Side-chain changes in a minibinder against ubiquitin-related modifier 1

The target is ubiquitin-related modifier 1: MTELNITLQFSGGMELLFDKQIEIKTSIPSEINGVKTTMKELIEFVKDKHLKERPELFVDGDTVRPGILVLINDADWELEGELEYEVAEGDKIVFISTLHGG

The starting binder is: MSPEDQARLELVSRVIGKKGLIVEHLQDYLEENKGEPGSPDSKRDREMIERLKAMIARESAAYMAVANQ

Co-folded model of the target and the binder:
């Protein structure tokens, strides 16, 4: 049973929902309820632990709002499996908002 | 070229296009905040734009190398 050390970064106005924090270094369990932690669990963790206001501007159901770009180690998460990507030690996750995009 | 290779090339092409649109949106965001002392960290956003451009360049080169096989 281990915890994963990860870095969260916010850009494009997304940081305003997180009390103007542009980077958060944090840790998350490698397993939650016997299930490996994936981006689905990470997004809920971020919403529950760090989001300061207006959750409808960050999440839509179990995923991020449309118009938010998610990068995992400088790769678009669509290349890595999206919600099913298993979070790894040292991962850098970037959330970039588009103020005009849906 | 296999169907799997073609599908991957199409996905990579779409992801490259998406990054290009995000670069445009970040540039507009920075322009909208240009006269604001103490605005959110615009240095970080300019660095993100350069990272995205570098990613696009690298991905485009890899795409062309495979497509030309």
């Amino acid at each position: 049973m281990t915890e994963l050390n990860i870095t969260l970064q916010f850009s494009g106005g997304m940081e305003l929902l997180f009390d103007k924090q542009i980077e958060i270094k944090t840790s998350i369990p490698s397993e939650i309820n016997g299930v490996k932690t994936t981006m689905k669990e990470l997004i809920e963790f971020v919403k529950d632990k760090h989001l300061k206001e207006r959750p409808e501007l960050f999440v839509d159901g179990d995923t991020v709002r449309p118009g938010i770009l998610v990068l995992i180690n400088d790769a678009d998460w669509e290349l890595e499996g999206e919600l099913e990507y298993e979070v790894a030690e040292g991962d850098k996750i970037v959330f970039i908002s588009t103020l005009h995009g849906g | 070229m296999s169907p799997e290779d073609q599908a991957r090339l199409e996905l990579v092409s779409r992801v490259i296009g998406k990054k290009g649109l995000i670069v445009e949106h970040l540039q507009d965001y920075l322009e909208e905040n240009k006269g604001e002392p103490g605005s959110p960290d615009s240095k970080r956003d300019r660095e993100m734009i350069e990272r995205l451009k570098a990613m696009i360049a690298r991905e485009s080169a890899a795409y062309m190398a495979v497509a030309n096989q």

Every structure and binding outcome here is a computed prediction, not a measurement.

How would Asp45Ala + Ala54Val change target engagement relative to the starting binder, our first template? In the binder's second helix, Asp45 hydrogen-bonds to target Ser11 and lies near the like charge of target Glu15, while Ala54 has no steady contact. Predicted engagement weakens. The mutant cannot be placed on the target with confidence, so its contacts offer no explanation, and neither mutation is kept.

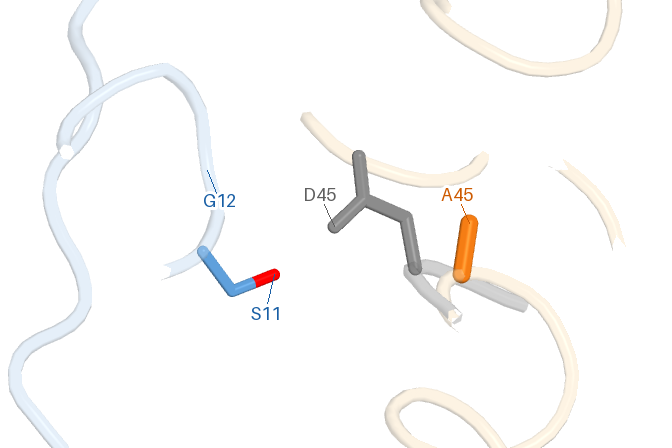
Asp45Ala is shown with the old side chain in gray, the new one in orange, and target Ser11 and Gly12 in blue. In every panel, a dashed line is a polar contact in that particular model; the text goes by what most predictions agree on, which may be fewer bonds.

What happens to binding with Glu32Thr + Pro40Lys? Glu32, in the first helix, hydrogen-bonds to target His100, and Pro40, in the second, has no regular partner. Predicted binding stays about the same, and the template is unchanged. Neither new residue holds a contact, though binder Leu52 now meets target Ile96. The bond to His100 seems dispensable.

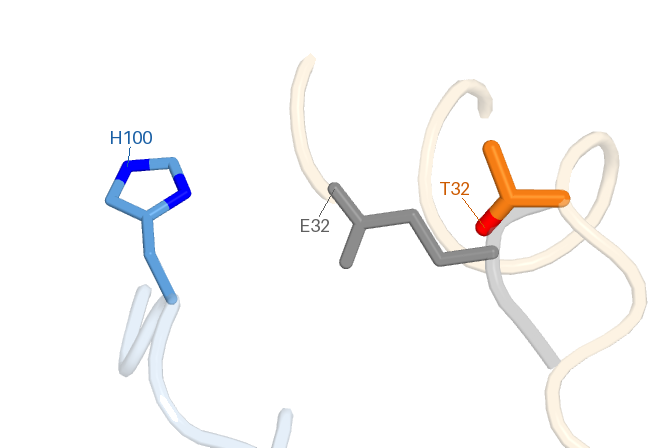
Glu32Thr is shown with target His100.

Does Lys19Leu + Ile22Ser enhance affinity over the template? In the first helix, Lys19 grazes target Leu71 and Asp76, and the binder's Ile22 rests against target Leu69 and Ile96. Yes, predicted affinity is greatly enhanced, and this mutant becomes the template. Leu19 packs against target Leu69, while Ser22 only brushes Leu69 and Thr98. Binder Leu52 also gains target Ile96, Met55 gains target Ala75, and Arg58 bonds to the backbone of target Asp74. Leucine probably suits this hydrophobic patch better than charged lysine, and a smaller residue 22 may let the helices settle closer, but the two effects cannot be separated.

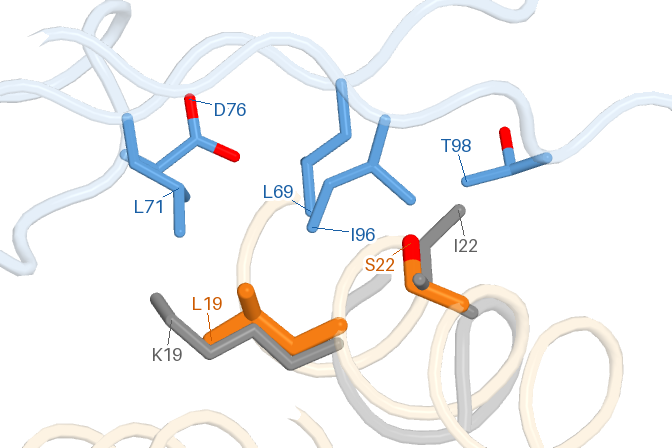
Lys19Leu + Ile22Ser is shown with target Leu69, Leu71, Asp76, Ile96 and Thr98.

Is Tyr29Trp + Asp45Pro bad news for binding? Tyr29, in the first helix, lies over target Gly12 and Gly13 and hydrogen-bonds to Glu15, while Asp45 now just reaches target Ser11. Yes, predicted binding suffers, and the template stands. Neither replacement makes a steady contact, and binder Glu59 loses target Leu79. Tryptophan lacks tyrosine's hydroxyl and proline can disrupt a helix, so either could be responsible.

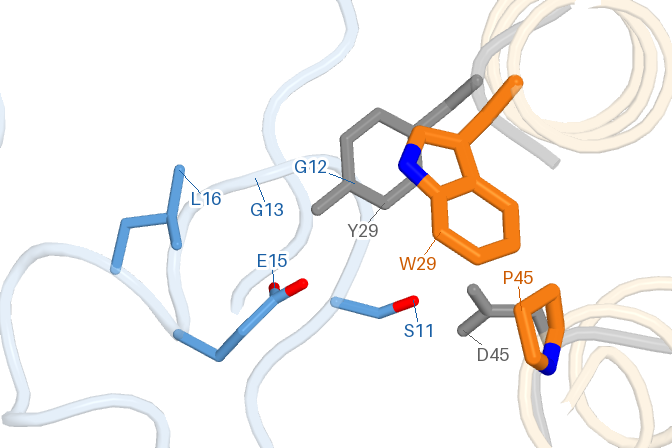
Tyr29Trp + Asp45Pro is shown with target Ser11, Gly12, Gly13, Glu15 and Leu16.

Is the Asp41Gln mutant a stronger or weaker binder than the template? Asp41, early in the second helix, makes only glancing contact with target Ile22. The mutant is predicted to be stronger and is carried forward. Gln41 packs against target Ile22, binder Arg44 gains target Gln9, and Asp45 bonds to the backbone of target Gly12, although Tyr29 loses its bond to target Glu15. Glutamine likely helps by reaching farther and by removing a negative charge near that glutamate.

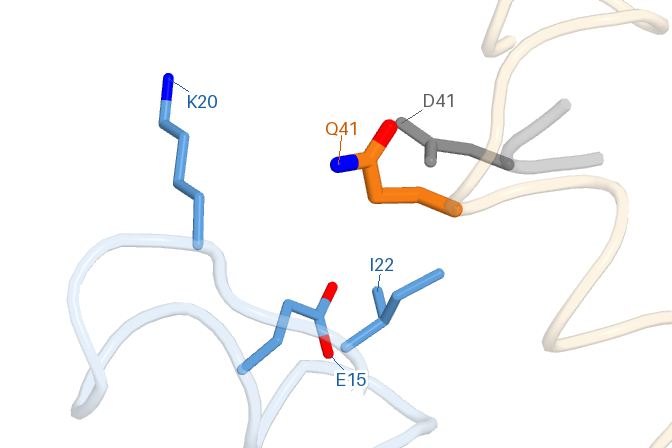
Asp41Gln is shown with target Glu15, Lys20 and Ile22.

How would Ser22Ala + Arg44Phe change engagement? Ser22 skims target Leu69 and Thr98. Arg44, in the second helix, lies against target Gln9 and Ile22, bonds to the latter's backbone and forms a salt bridge with target Glu23. Modelled engagement strengthens, and both mutations join the template. Ala22 keeps the same light contacts, while Phe44 covers target Gln9, Ser11 and Ile22. Binder His25 now packs against target Gly12 and bonds to its backbone as Asp45 lets go of it, and Leu26 meets target Ser11. A flat ring may fit this strand surface better than flexible arginine, though helix-favoring alanine could also contribute.

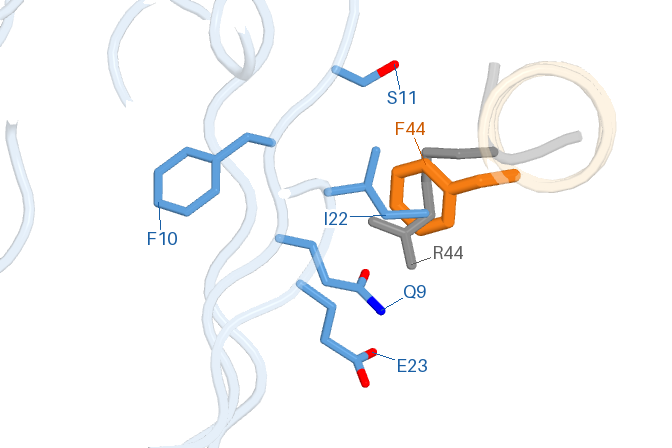
Arg44Phe is shown with target Gln9, Phe10, Ser11, Ile22 and Glu23.

What happens to binding if Leu21Ile is introduced? Leu21 sits in the first helix without a steady target contact. Predicted binding stays put, so the template keeps leucine. Ile21 only grazes target Thr98, which fits a conservative swap at the margin of the interface.

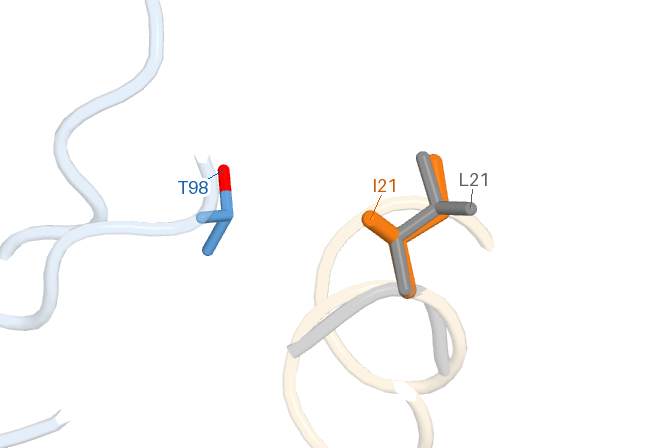
Leu21Ile is shown with target Thr98.

Does Phe44Met + Arg51Gln show enhanced affinity over the template? Phe44 covers target Gln9, Ser11 and Ile22. Two turns along, Arg51 hydrogen-bonds to target Gln9 and forms a salt bridge with Asp74, close to the target's positive Lys92. No, predicted affinity is sharply diminished, and the pair is dropped. The binder sits differently, with neither new residue holding the target. Losing the ring, the charge pair or both probably removes an anchor.

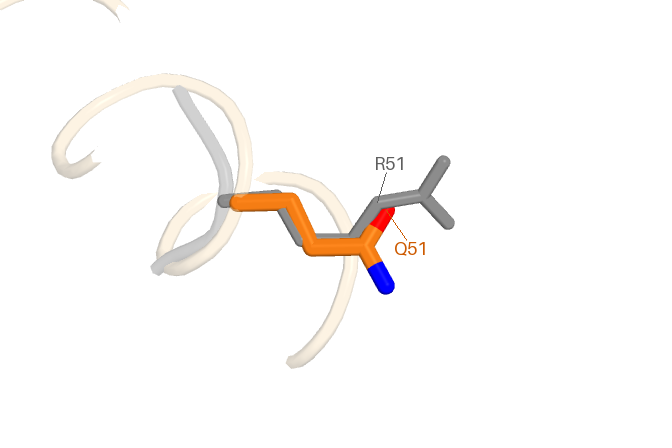
Arg51Gln is shown with the old binder laid onto the new pose and no target residue near enough to draw.

Is Leu52Phe bad news for binding? Leu52, midway along the second helix, rests on target Ile96. Yes, computed binding suffers, and leucine stays. Phe52 reaches target Leu69 and Leu71 as well as Ile96, but binder Leu19 loses Leu69, Leu26 loses target Ser11, and Asp45 comes near the like charge of target Glu15. The larger ring appears to win its contacts by displacing its neighbors.

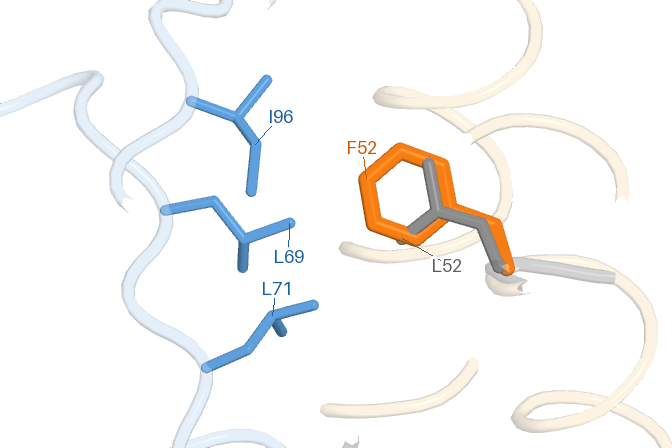
Leu52Phe is shown with target Leu69, Leu71 and Ile96.

Is Leu11Ile + Met55Tyr stronger or weaker than the template? Leu11, in the first helix, touches target Glu78 and Leu79, and Met55, in the second, lies against target Leu71, Asp74 and Ala75. The mutant is predicted to be much weaker and is set aside. Ile11 keeps the same partners, while Tyr55 gives up Leu71 and bonds to the backbone of target Asp76. Binder Gln41 and Asp45 gain bonds to the target backbone, but Asp45 nears target Glu15, Val15 loses target Leu79, and His25 loses target Gly12. The bulky tyrosine may shift the first helix, though it is not tested alone.

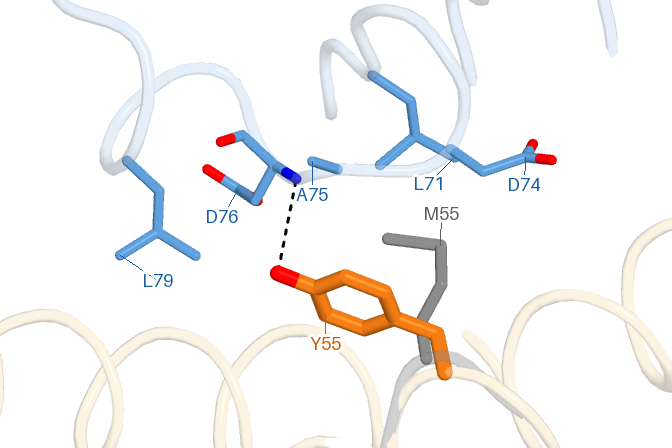
Met55Tyr is shown with target Leu71, Asp74, Ala75, Asp76 and Leu79.

How would Asp45Ala + Ala54Val change engagement on the present template? Asp45 hydrogen-bonds to target Ser11, and Ala54 still has no steady partner. Predicted engagement weakens greatly, and the template is retained. The binder changes position, with neither new residue in steady contact. Valine's branched side chain is less suited to a helix than alanine, which offers a possible cause, but this pair cannot settle the matter.

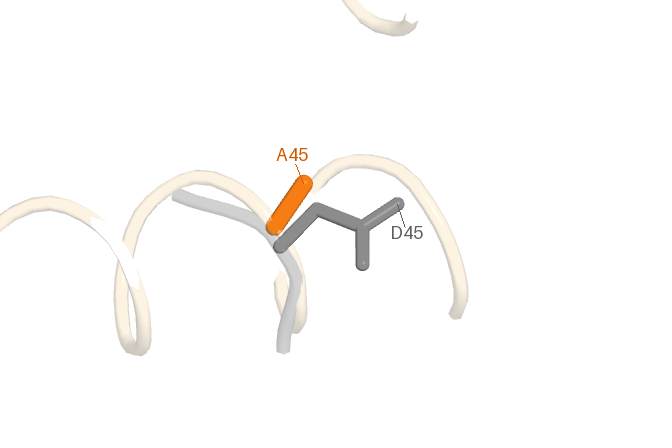
Asp45Ala is shown with the old binder overlaid on the new pose and no target residue within drawing range.

What happens to binding with Arg51Asn + Glu59Trp? Arg51 links target Gln9 and Asp74, and Glu59, farther along the second helix, leans on target Leu79. Predicted binding decreases, so neither mutation is kept. Asn51 hydrogen-bonds to Asp74 but lacks the salt bridge and the bond to Gln9. Trp59 still touches Leu79, and binder His25 gains target Ser97. A short, neutral residue at 51 plausibly replaces only part of what arginine supplies, although tryptophan may carry its own cost.

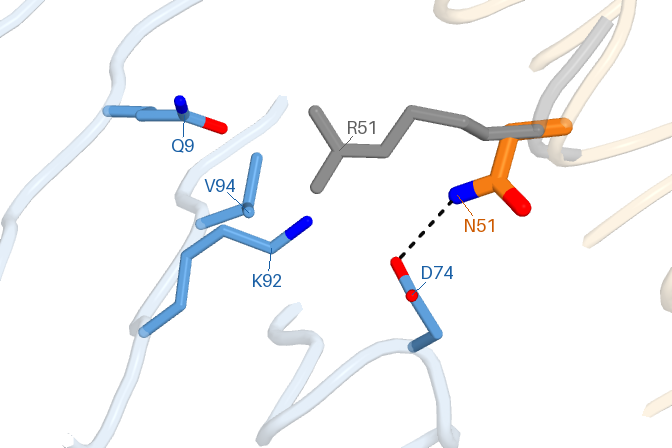
Arg51Asn is shown with target Gln9, Asp74, Lys92 and Val94.

Does Gln41Met + Glu59Leu enhance affinity? Gln41 hydrogen-bonds to target Glu15 and packs against target Ile22, while Glu59 touches target Leu79. No, modelled affinity is greatly diminished, and the template stands. The binder adopts another placement, where neither replacement has a steady partner. Methionine cannot reproduce the amide's hydrogen bond, which may matter, but the loss of charge at 59 could matter too.

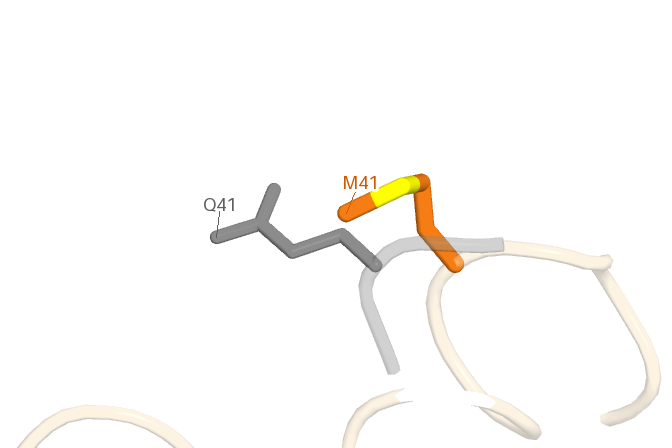
Gln41Met is shown with the old binder superimposed on the new pose and no target residue close enough to include.

Is Val12Leu + Asp45Ala bad news for binding? Val12, in the first helix, has no steady contact, and Asp45 hydrogen-bonds to target Ser11. No, it is good news: predicted binding rises, and this mutant becomes the template. Leu12 brushes target Leu79, and Ala45 brushes Ser11. Binder Arg14 adds packing against target Glu78, and Gln41 packs against target Glu15 and bonds to the backbone of Lys20. Meanwhile Tyr29 loses target Gly13, and Met48 and Leu52 ease off target Ile96. Removing an acid near Glu15 may help, as may the longer leucine. The result also casts suspicion on Ala54Val in the earlier pairings, without proving it responsible.

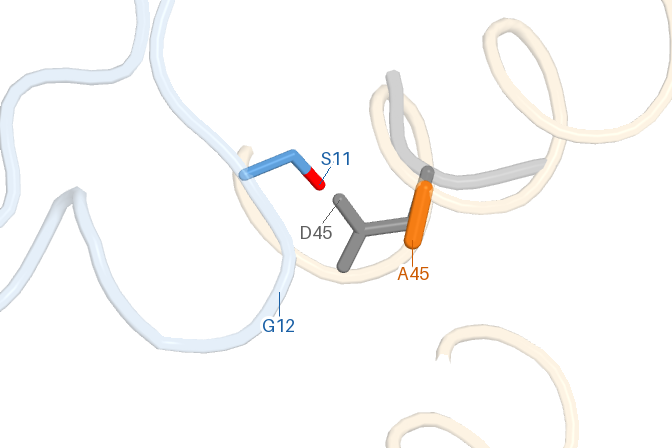
Asp45Ala is shown with target Ser11 and Gly12.

Is His25Trp + Met48Leu a stronger or weaker binder than this template? His25, in the first helix, bonds to the backbones of target Gly12 and Ser97 and packs against Gly12 and Thr98. Met48, in the second, rests on target Val94. The prediction is far weaker, and both mutations are discarded. Neither new residue holds a contact, binder Arg14 loses its packing with target Glu78, and Phe44 loses target Phe10. Tryptophan is probably too large to copy histidine's bridging, and leucine may lack methionine's reach.

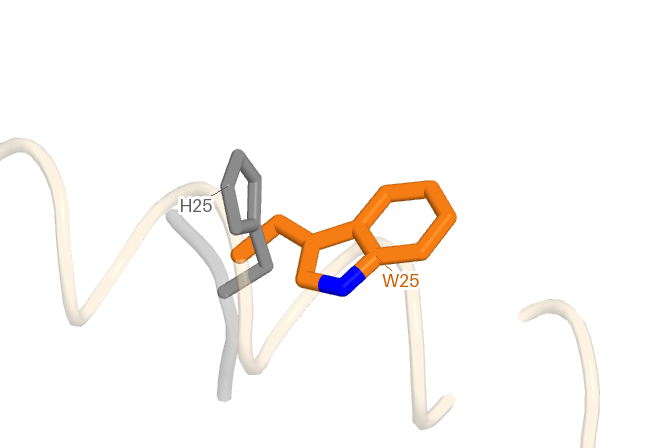
His25Trp is shown with the old binder laid onto the new pose and no target residue near enough to draw.

How would Arg51Tyr + Leu52Pro change engagement? Arg51 bonds to target Gln9 and Asp74, and Leu52 now lightly touches target Leu69, Leu71 and Ile96. Computed engagement weakens severely, leaving the template as it is. The binder lies differently, and neither position keeps a steady contact. Tyrosine cannot form the salt bridge, and a mid-helix proline likely distorts the backbone.

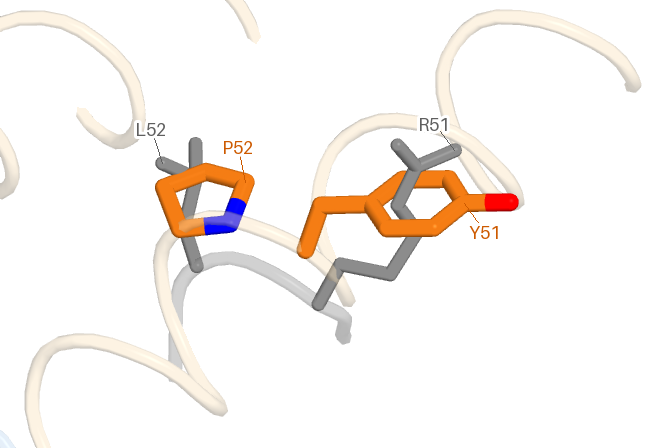
Arg51Tyr + Leu52Pro is shown with the old binder overlaid on the new pose and no target residue within drawing range.

What happens to binding with Glu4Ala + Gln6Arg? Both residues lie near the start of the first helix, without steady target contacts. Predicted binding decreases steeply, and the pair is not kept. The binder takes a different position, yet Ala4 and Arg6 have no steady partners either. The contacts do not explain this result.

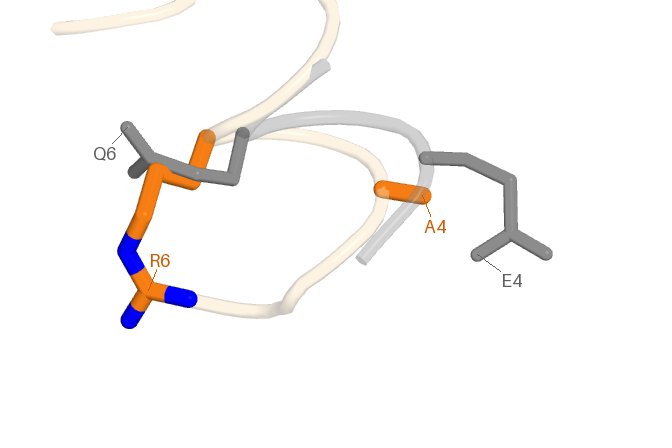
Glu4Ala + Gln6Arg is shown with the old binder superimposed on the new pose and no target residue close enough to include.

Does Gln41Asp + Phe44Leu show enhanced affinity over the template? Gln41 engages target Glu15, Lys20 and Ile22, while Phe44 spreads across target Gln9, Phe10, Ser11 and Ile22. No, predicted affinity is much diminished, and the template remains. The binder shifts, and neither replacement holds the target. Aspartate undoes a mutation that helps on its own, perhaps by restoring repulsion with Glu15, and leucine may offer too little surface to replace the ring.

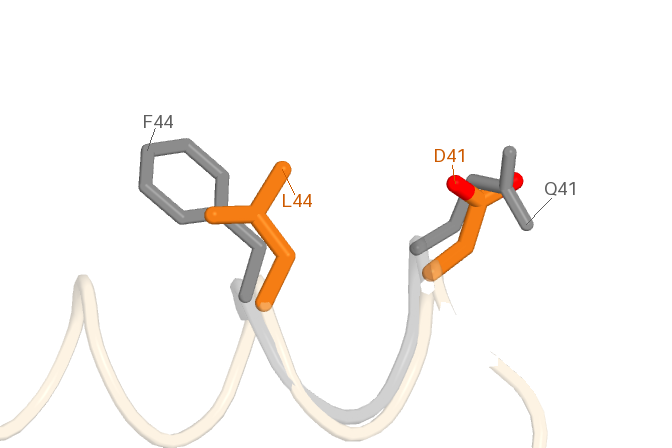
Gln41Asp + Phe44Leu is shown with the old binder laid onto the new pose and no target residue near enough to draw.

The highest-ranked design of the series carries Val12Leu + Lys19Leu + Ile22Ala + Asp41Gln + Arg44Phe + Asp45Ala. It is predicted to bind far better than the starting binder, with a confidently modelled interface.

Its sequence is: MSPEDQARLELLSRVIGKLGLAVEHLQDYLEENKGEPGSPQSKFAREMIERLKAMIARESAAYMAVANQ

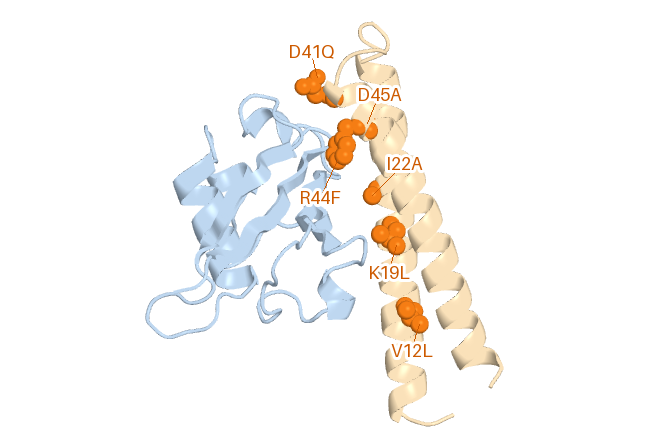
The final complex is shown with the target in pale blue, the binder in pale orange, and side chains that differ from the start as orange spheres.

On the binder's first helix, the predictions favor aliphatic Leu11 and Val15 against target Leu79, with positive Arg14 and Lys18 facing the target's acidic Asp76 and Glu78 patch, although that preference rests mainly on modelled contacts. Near target Leu69 they favor leucine at 19 together with a small residue at 22. Binder His25 and Tyr29 supply rings that both pack and hydrogen-bond around target Gly12 and Glu15.

On the second helix, they favor a neutral amide at 41 near target Glu15, phenylalanine at 44 over the target strand from Gln9 to Ser11, arginine at 51 for target Asp74, and flexible hydrophobic residues at 48, 52 and 55. Position 45 can do without its acid, at least alongside binder Leu12. The clearest things to avoid are aspartate at 41 and phenylalanine at 52, each compared singly. Paired mutations also argue against tryptophan at 25 or 29, tyrosine at 55, valine at 54 and proline within the helix. Overall, the predictions favor matched charges and side chains that fit without crowding their neighbors.